Mutating a minibinder against a grass CRAL-TRIO domain protein

The target, a CRAL-TRIO domain-containing protein from Poaceae: MSYPRSSKSDPTTKKQAAAAAVASEEQQAKMINEVRELLRPAEMPGFLTDSTVRRFLHARSWSAAQATKAVKETVKWRRQYRPDEIRWDDIPGREHEVKRAYIADYLDKDGRTVVVTVPAIKSQISAKEQVKLLVYTLESCTAGSENGQESVVWIADFRGWTLSSTPLAQSRQSMNIIQKHYPGLIAAAILFDPPKIFESFWKMLSYFIEPELEKKVKFVYTDNPESQRIMADMFDMEKLDSAFGGRSASGIDVAKYSERMRTGDQIRGLR

The starting binder, 68 residues long: NEEKELTEEEMRKLSINELKEVLKVYEKFLKELEEERSSGSSSVSSDIEMLRRYIRALRRVLREKLAQ

Here is the predicted structure of the unmutated complex.
């Protein structure tokens, strides 16, 4: 899809966006309240925290009109899809036994949650169920609408990946969900050790990726010293999985991971 | 025309086998988008037109390489 051509560039909106880029917390609070006034019929106070509304404003260049439209679309999606109600056991058990997508048991140096995906591992479930697993993972990282959204670091492990095994429609759908419904969640996306043909896939996929997310993407290669420095700068190498160049030999124990997810599900359910 | 598109110059750097693989994947993607549009999702029409143009260019480059 080419980028939208129908966007009205209102000079007042651009001035508000520029002012908000350097604005005090007081001015940001006024913009948040403006969005809330435009949303008066919308209900979802547990999700629409000040932090959440701020992230939508930031993603829409601090345009109250555009942020409100984006929030309404996400509220509608959350009412229909109910992402916060997905539980680990809603994902078919055969998928639990593969380490295709998981939340790591370590953080980056800044304390961010690390999400790992492994596209070369064949999924045991349909594309629709794979999207459900993605959404479950994102909701687990954010703890719903608690105190706003925590940033995550995403490692996509492309070792062994092939272009012919990759569903582009699903990839497009996943990027749309992340960009539209989880603005500001991804602090960095590490594309780990992709084969050369990945560049062709990336150019097609990047057509659907907004510039804010694209500039957070980092290509990392095992035999490249600059890549090794990037990883050492972001991670405590004593804790990082050796698969990504760290010194930890720990892998994901599937049974322990499932219990960790179930425990998190129970905690969220008490609210 | 867009910076994010793979140009024909970049396509010519791919081997014949790589071009065939890319075409196969993109033709499948096009079919999936066309099915999405048929289900009432009109928002994908510009994506379909862009992808068709891209596939035509890939086919042209492949034919050139096979003729060499």
């Amino acid at each position: 899809m080419s980028y939208p051509r129908s966007s009205k560039s209102d000079p007042t909106t651009k001035k508000q966006a520029a002012a908000a880029a350097v604005a005090s917390e007081e001015q940001q609070a006024k913009m948040i309240n403006e969005v809330r006034e435009l949303l008066r019929p919308a209900e979802m106070p547990g999700f629409l925290t000040d932090s959440t509304v701020r992230r939508f404003l930031h993603a829409r260049s601090w345009s109250a009109a555009q942020a409100t439209k984006a929030v309404k679309e996400t509220v509608k999606w959350r009412r229909q899809y109910r992402p916060d109600e997905i539980r680990w056991d809603d994902i078919p058990g055969r998928e639990h036994e593969v380490k295709r997508a998981y939340i790591a048991d370590y953080l980056d140096k800044d304390g961010r949650t690390v999400v790992v995906t492994v596209p070369a591992i064949k999924s045991q479930i349909s594309a629709k169920e794979q999207v459900k697993l993605l959404v479950y993972t994102l909701e687990s990282c954010t703890a719903g609408s608690e105190n706003g959204q925590e940033s995550v670091v995403w490692i996509a492990d492309f070792r062994g990946w092939t272009l012919s095994s990759t569903p582009l429609a699903q990839s497009r759908q996943s990027m749309n969900i992340i960009q539209k419904h989880y603005p500001g969640l991804i602090a960095a996306a590490i594309l780990f050790d992709p084969p050369k043909i990945f560049e062709s896939f990336w150019k097609m996929l990047s057509y659907f990726i907004e510039p804010e997310l694209e500039k957070k993407v980092k290509f990392v290669y095992t035999d490249n010293p600059e890549s090794q420095r990037i990883m050492a700068d972001m991670f405590d190498m004593e804790k990082l999985d050796s698969a990504f160049g760290g010194r930890s030999a720990s892998g994901i124990d599937v049974a322990k991971y499932s219990e960790r997810m179930r425990t998190g599900d129970q905690i969220r359910g008490l609210r | 025309n867009e910076e994010k598109e793979l140009t024909e110059e970049e396509m010519r750097k791919l081997s014949i086998n790589e071009l065939k693989e890319v075409l196969k994947v993109y033709e499948k993607f096009l079919k999936e988008l066309e099915e999405e549009r048929s289900s009432g999702s009109s928002s994908v029409s510009s994506d379909i037109e862009m992808l068709r143009r891209y596939i035509r260019a890939l086919r042209r480059v492949l034919r050139e390489k096979l003729a060499q």

The site on the target is mostly helical. It offers nonpolar and aromatic side chains (L163, P167, L168, A169, I197, F201, M204, Y207 and F208), interspersed with polar T166 and S200 and charged R172, K196, E199 and K203. The binder has three helices and meets this surface mainly with the second and third.

All structures and changes in binding described here come from computation, and none is measured. Each trial mutates the reference, meaning the best binder so far, which at first is the starting design.

1. Binder M50, in helix 3, rests against target M204 and Y207. Would you expect M50L to destabilise the complex? Yes, the complex is predicted to be less stable, and the mutation is dropped. The variant cannot be placed on the target with confidence, so its contacts are unknown. Leucine is just as nonpolar but shorter and branched, and it may lack the reach and flexibility that let methionine fit here.

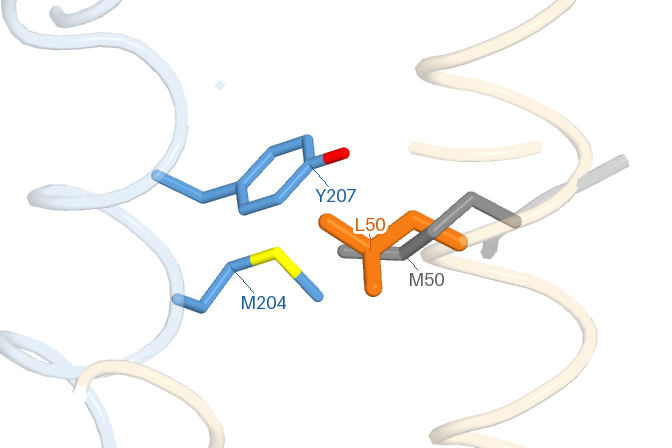
M50L beside target M204 and Y207, with the old side chain in gray, the new one in orange and target residues in blue. Only one of the repeated predictions is pictured each time, with dashes for its possible hydrogen bonds; the text goes by what most predictions agree on, which may be fewer bonds.

2. Binder F29, in helix 2, lies among target L168, A169, R172, M204 and F208. Would the F29Y variant bind better or worse than the reference? Worse, according to the prediction, so phenylalanine stays. No reliable binding arrangement emerges. Tyrosine adds only a hydroxyl, but in these largely nonpolar surroundings that group may find neither room nor a hydrogen-bond partner.

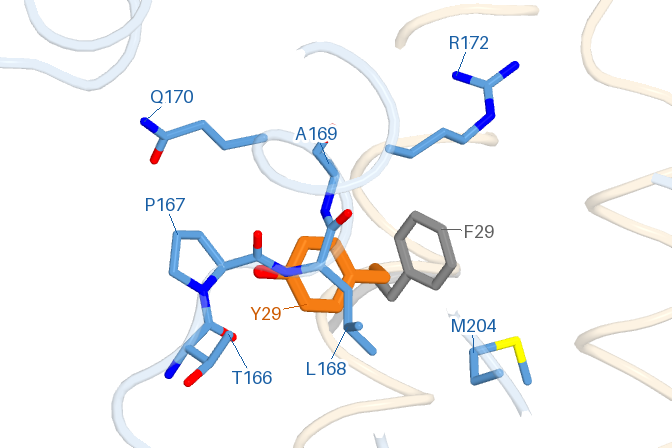
F29Y laid onto the reference's pose, near target L168, A169, R172 and M204.

3. Binder S46, in helix 3, has no lasting contact with the target. What effect does S46N have on affinity? There is no discernible predicted effect, and the reference is unchanged. Asparagine makes no lasting contact either, so exchanging these small polar residues seems to matter little to the interface.

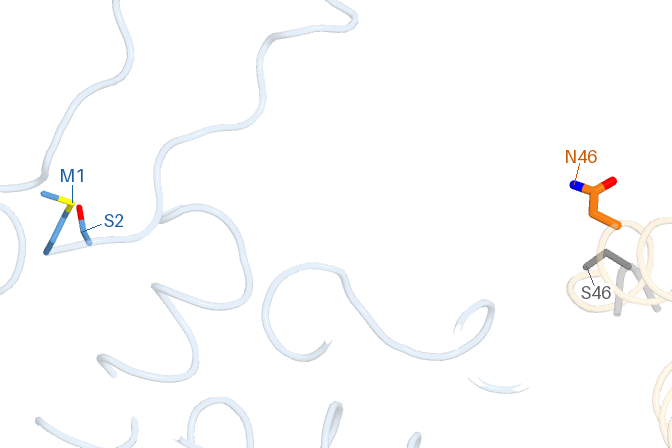
S46N, shown with target M1 and S2.

4. Binder E32, in helix 2, touches target A169. Is E32Y likely to destabilise the complex? Yes, modelled stability falls, and glutamate is retained. The variant's position on the target is uncertain. A rigid ring may be harder to accommodate beside A169 than a flexible acid, although there are no new contacts to confirm this.

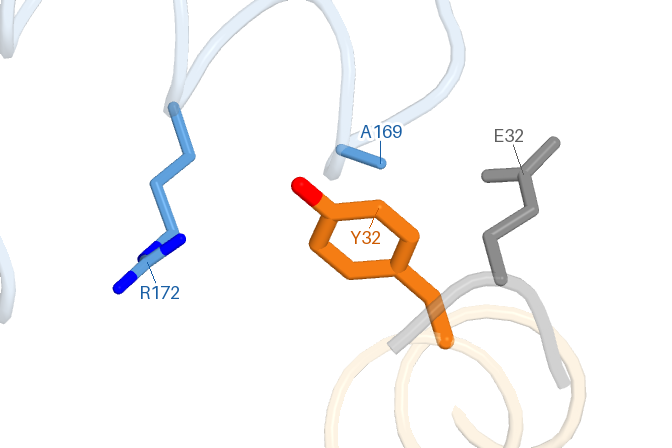
E32Y next to target A169 and R172.

5. Binder D47, in helix 3, forms a salt bridge with target R172 and touches F208. Would the D47T variant bind better or worse than the reference? Neither; predicted binding is about the same, and the mutation is not kept. Threonine holds on to F208 but gives up the salt bridge. Elsewhere, binder V22 reaches target S200, and binder K4 loses a hydrogen bond to the backbone of target I209. The salt bridge appears dispensable, or at least easily offset.

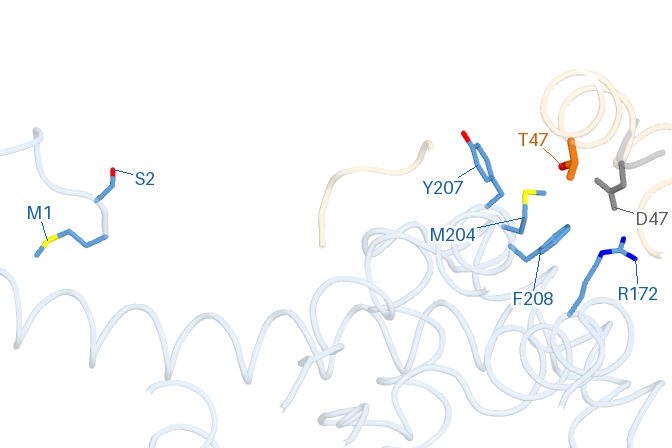
D47T with target R172, M204, Y207 and F208.

6. Binder E36, in helix 2, also forms a salt bridge with target R172. How does E36Y affect affinity? Predicted affinity decreases, so E36 remains. The model finds no convincing placement for this variant. Tyrosine removes the negative charge and adds bulk, and either could be responsible. This charge pair may matter more than the one made by D47.

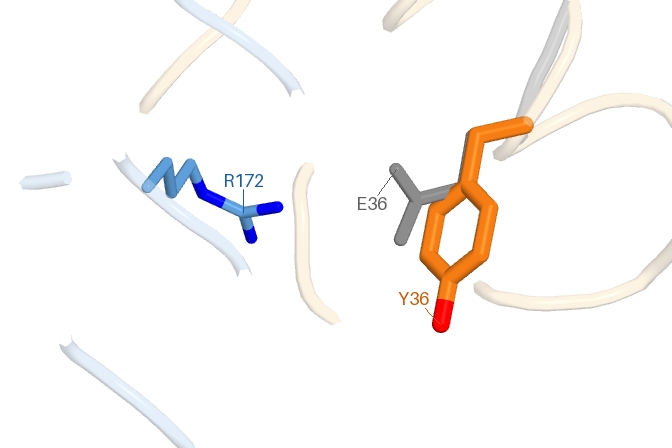
E36Y overlaid on the reference's pose, beside target R172.

7. Binder L33, in helix 2, leans on target R172. Would you expect L33M to destabilise the complex? No, its stability likely stays the same, and the reference stands. Methionine only grazes target R172 and F208, and the salt bridge from binder D47 to R172 disappears. This again suggests that the complex can manage without that bridge.

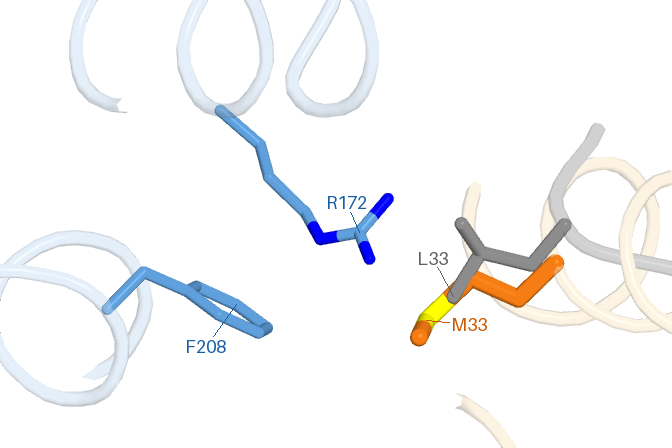
L33M near target R172 and F208.

8. Binder E18, in helix 2, lies against target I197. Does the E18F variant bind better or worse than the reference? It is predicted to bind worse and is set aside. Its placement is too uncertain to assign contacts. Phenylalanine might seem a natural partner for isoleucine, but the ring may be too bulky here, or the acid may be useful near positively charged target K196.

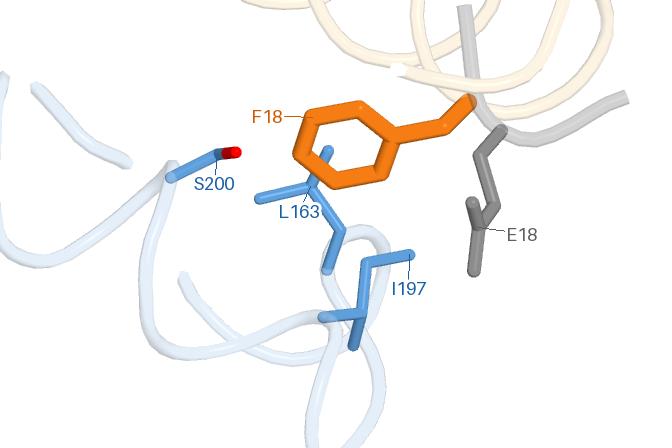
E18F with target L163, I197 and S200.

9. In helix 2, binder E18 touches target I197 and binder V22 touches L163. What do E18D and V22I together do to affinity? The computation shows no discernible effect, and neither is carried forward. The shorter acid still meets I197, while isoleucine keeps L163 and extends to I197 as well. Both mutations preserve the original chemistry, which may be why the pair is tolerated, though opposing effects could also cancel.

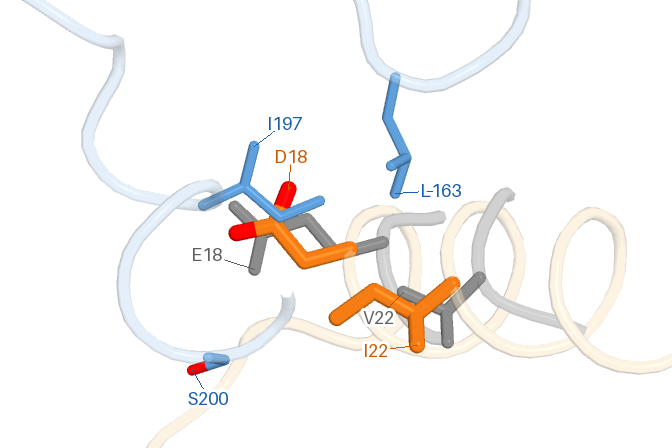
E18D and V22I facing target L163, I197 and S200.

10. Binder D47 still pairs with target R172 and touches F208. Would D47A destabilise the complex? No, the complex is likely stabilised, and this variant becomes the reference. Alanine nestles against target Y207 and F208, and binder V22 and Y26 gain packing with target S200. The R172 bridge goes, as do the salt bridge from binder E10 to target K203 and the hydrogen bonds from binder K4 to the backbone of target S206 and I209. A very small nonpolar residue probably lets helix 3 settle against the aromatic rings. Threonine also removes the charge without a gain, so size seems to count.

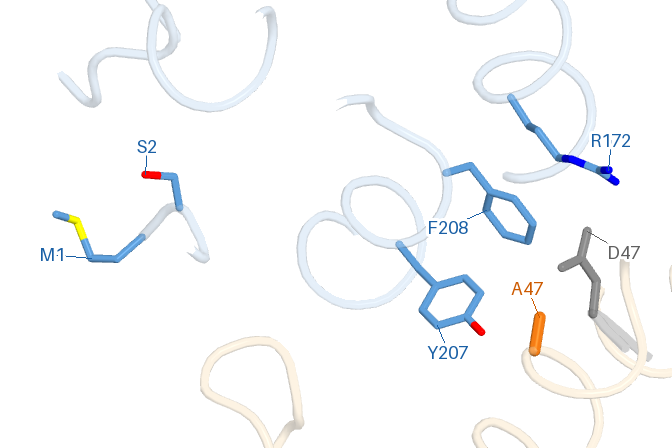
D47A with target R172, Y207 and F208.

11. Binder E21, in helix 2, contacts target L163, while binder V44, in helix 3, just brushes R172. Would a variant with E21L and V44P bind better or worse than the reference? Far worse in the prediction, and both are discarded. No dependable model of the complex results. Proline lacks a backbone amide hydrogen and can disrupt a helix, while leucine removes a surface charge, but their effects cannot be separated here.

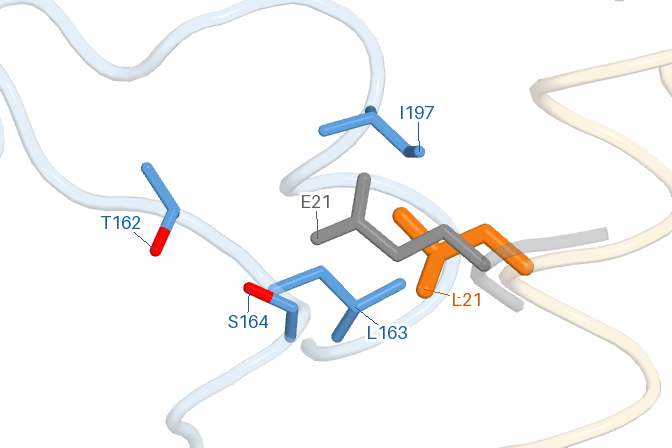
E21L beside target T162, L163, S164 and I197.

12. Binder E3, in the N-terminal loop, hydrogen-bonds through its backbone to target K203, and binder F29 sits against L168, A169, M204 and F208. How do E3D and F29K together affect affinity? Predicted affinity drops sharply, and the reference is kept. The variant has no well-defined position on the target. Lysine would put a positive charge into a nonpolar patch close to target R172, which makes it a plausible culprit, but E3D may contribute too.

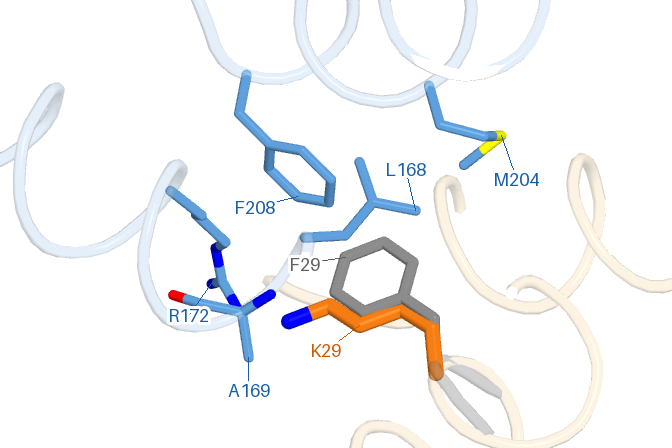
F29K laid onto the reference's pose, among target L168, A169, R172, M204 and F208.

13. Binder E3 has its backbone hydrogen bond to target K203, and binder A47 lies against Y207 and F208. Would you expect E3D with A47Q to destabilise the complex? Yes, it is predicted to be much less stable, so neither is adopted. Again the contacts cannot be trusted. A long polar glutamine could crowd the space that alanine occupies, consistent with a preference for a small residue. However, E3D appears in both this trial and the previous one and is not tested alone, so the cause remains open.

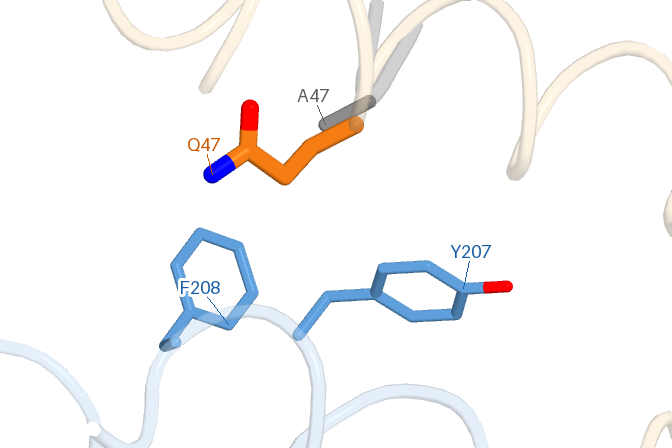
A47Q against target Y207 and F208.

14. Binder F29 spans target L168, A169, M204 and F208. Would the F29N variant bind better or worse than the reference? Modelled binding is worse, and F29 stays. Asparagine retains only L168. Binder V25 also loses its contact with L168, although binder S46 gains one with target Y207. A small polar residue apparently cannot cover this patch. Together with the tyrosine and lysine variants, this points to a need for a large side chain without polar groups.

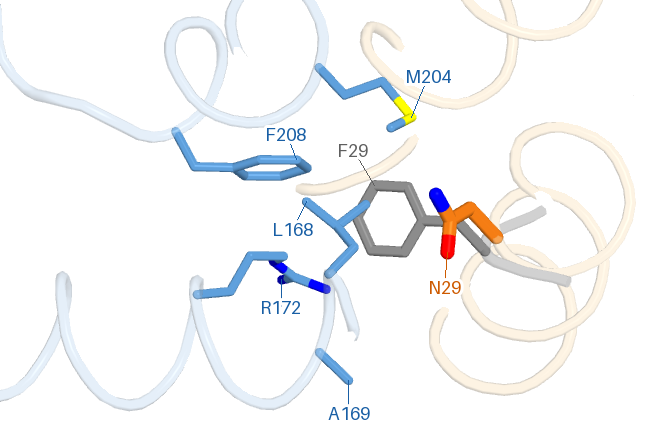
N29 replacing F29 amid target L168, A169, R172, M204 and F208.

15. Binder V25, in helix 2, touches target L163 and L168. What is the effect of V25Y on affinity? Predicted affinity increases greatly, and the variant becomes the reference, carrying D47A with it. Tyrosine keeps both leucines, reaches target T166 and F201, and hydrogen-bonds to the backbone of T166. The ring seems to fill space that valine leaves empty, while the hydroxyl finds a polar partner.

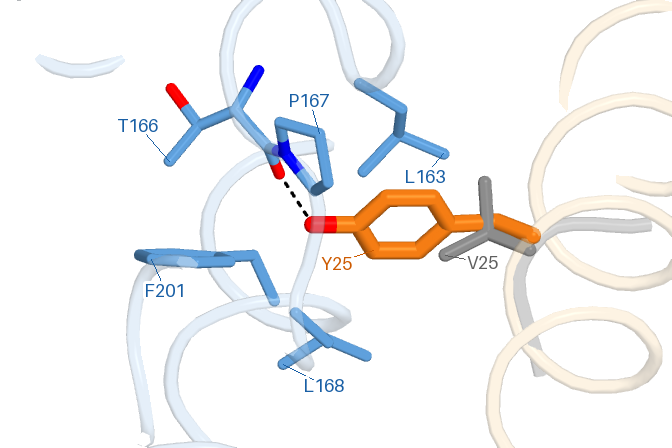
V25Y with target L163, T166, P167, L168 and F201.

16. Binder Y25 contacts target L163, T166, L168 and F201, with a hydrogen bond to the T166 backbone. Is Y25L likely to destabilise the complex? Yes, computed stability falls steeply, and tyrosine is retained. Leucine touches target L163, S200 and F201 but misses T166 and L168. Along the same helix, binder V22, Y26 and F29 lose target L163, L168 and A169, respectively, and a new salt bridge from binder E18 to target K196 does not compensate. Nonpolar character alone seems insufficient: tyrosine's reach and hydrogen bond probably help seat the whole helix.

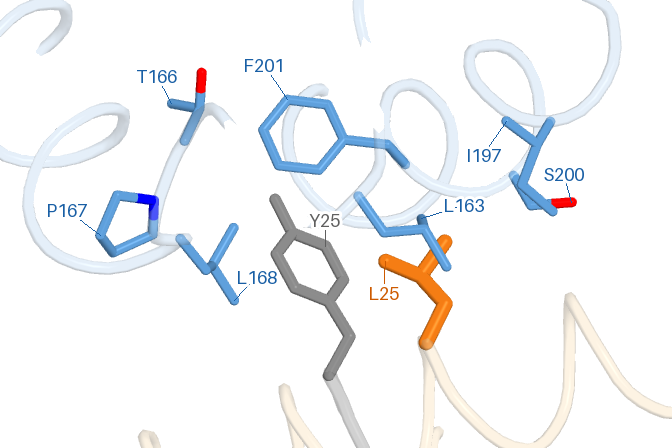
Y25L with target L163, T166, L168, S200 and F201.

17. Binder L14, in the loop before helix 2, makes only glancing contact with target S200, and binder S46 now hydrogen-bonds to Y207. Would a variant with L14Y and S46D bind better or worse than the reference? Better, as predicted, and both mutations enter the new reference. Tyrosine lies against target K196 and I197, while aspartate loses the hydrogen bond and only skims Y207. The ring may usefully extend the interface over isoleucine and the hydrocarbon part of lysine, but neither mutation is tested alone, so the gain belongs to the pair.

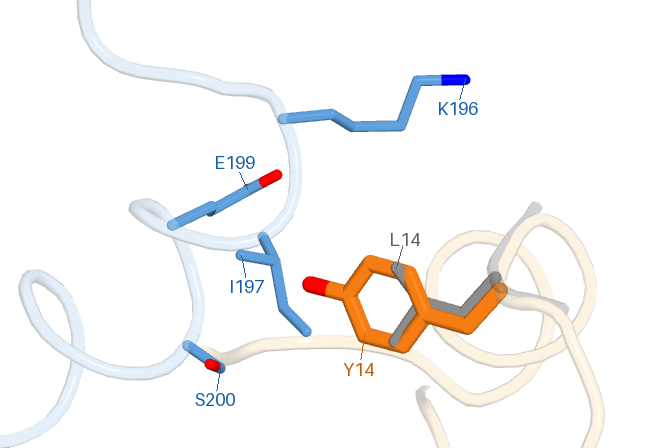
L14Y near target K196, I197, E199 and S200.

18. Binder E2, in the N-terminal loop, has no persistent target contact, and binder E10, in helix 1, sits near the like charge of target E199. What do E2K and E10Q do to affinity? They have no discernible predicted effect and are not kept. K2 likewise stays free of the target. Q10 touches and hydrogen-bonds to E199, and the backbone of binder K13 gains a hydrogen bond to target K196. These contacts look favorable and do not explain the unchanged outcome.

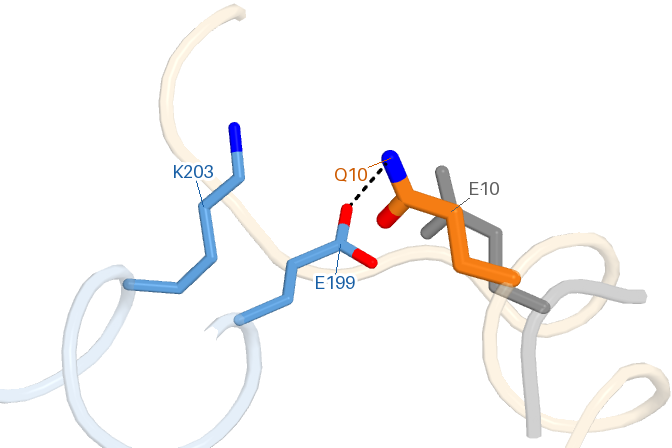
E10Q beside target E199 and K203.

The best design overall comes from trial 17 and carries L14Y, V25Y, S46D and D47A. It is predicted to bind far better than the starting design, with a confidently modelled interface.

Its sequence: NEEKELTEEEMRKYSINELKEVLKYYEKFLKELEEERSSGSSSVSDAIEMLRRYIRALRRVLREKLAQ

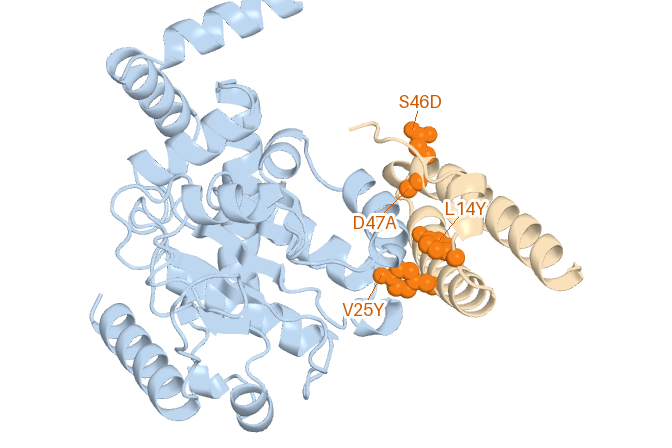
The whole final complex, with the target in pale blue, the binder in pale orange and the side chains that differ from the start as orange spheres.

What does this target want from a binder? The predictions favor an aromatic center on helix 2. Binder position 25 does best with tyrosine, which covers target L163, L168 and F201 and hydrogen-bonds to the T166 backbone. Position 29 does best with phenylalanine, across target L168, A169, M204 and F208. Between them, binder Y26 contacts target L168, S200 and M204, though it is never varied.

On helix 3, the predictions favor small, nonpolar alanine at position 47 against target Y207 and F208, and methionine over leucine at 50. Binder L51 and Y54, also untested, pack around target M204. Toward the edges, they favor keeping binder E36 paired with target R172 and an acid at position 18, and they support Y14 over target K196 and I197, at least in combination with D46.

The changes to avoid, on these predictions, are polar groups at binder position 29, smaller aliphatic residues at 25, and aromatic replacements for the glutamates at 18, 32 and 36. Proline at 44 and glutamine at 47 are suspect but appear only alongside other mutations. Overall, the modelled gains go with side chains that fit the target's nonpolar surface, and an extra salt bridge or hydrogen bond is no guarantee of improvement.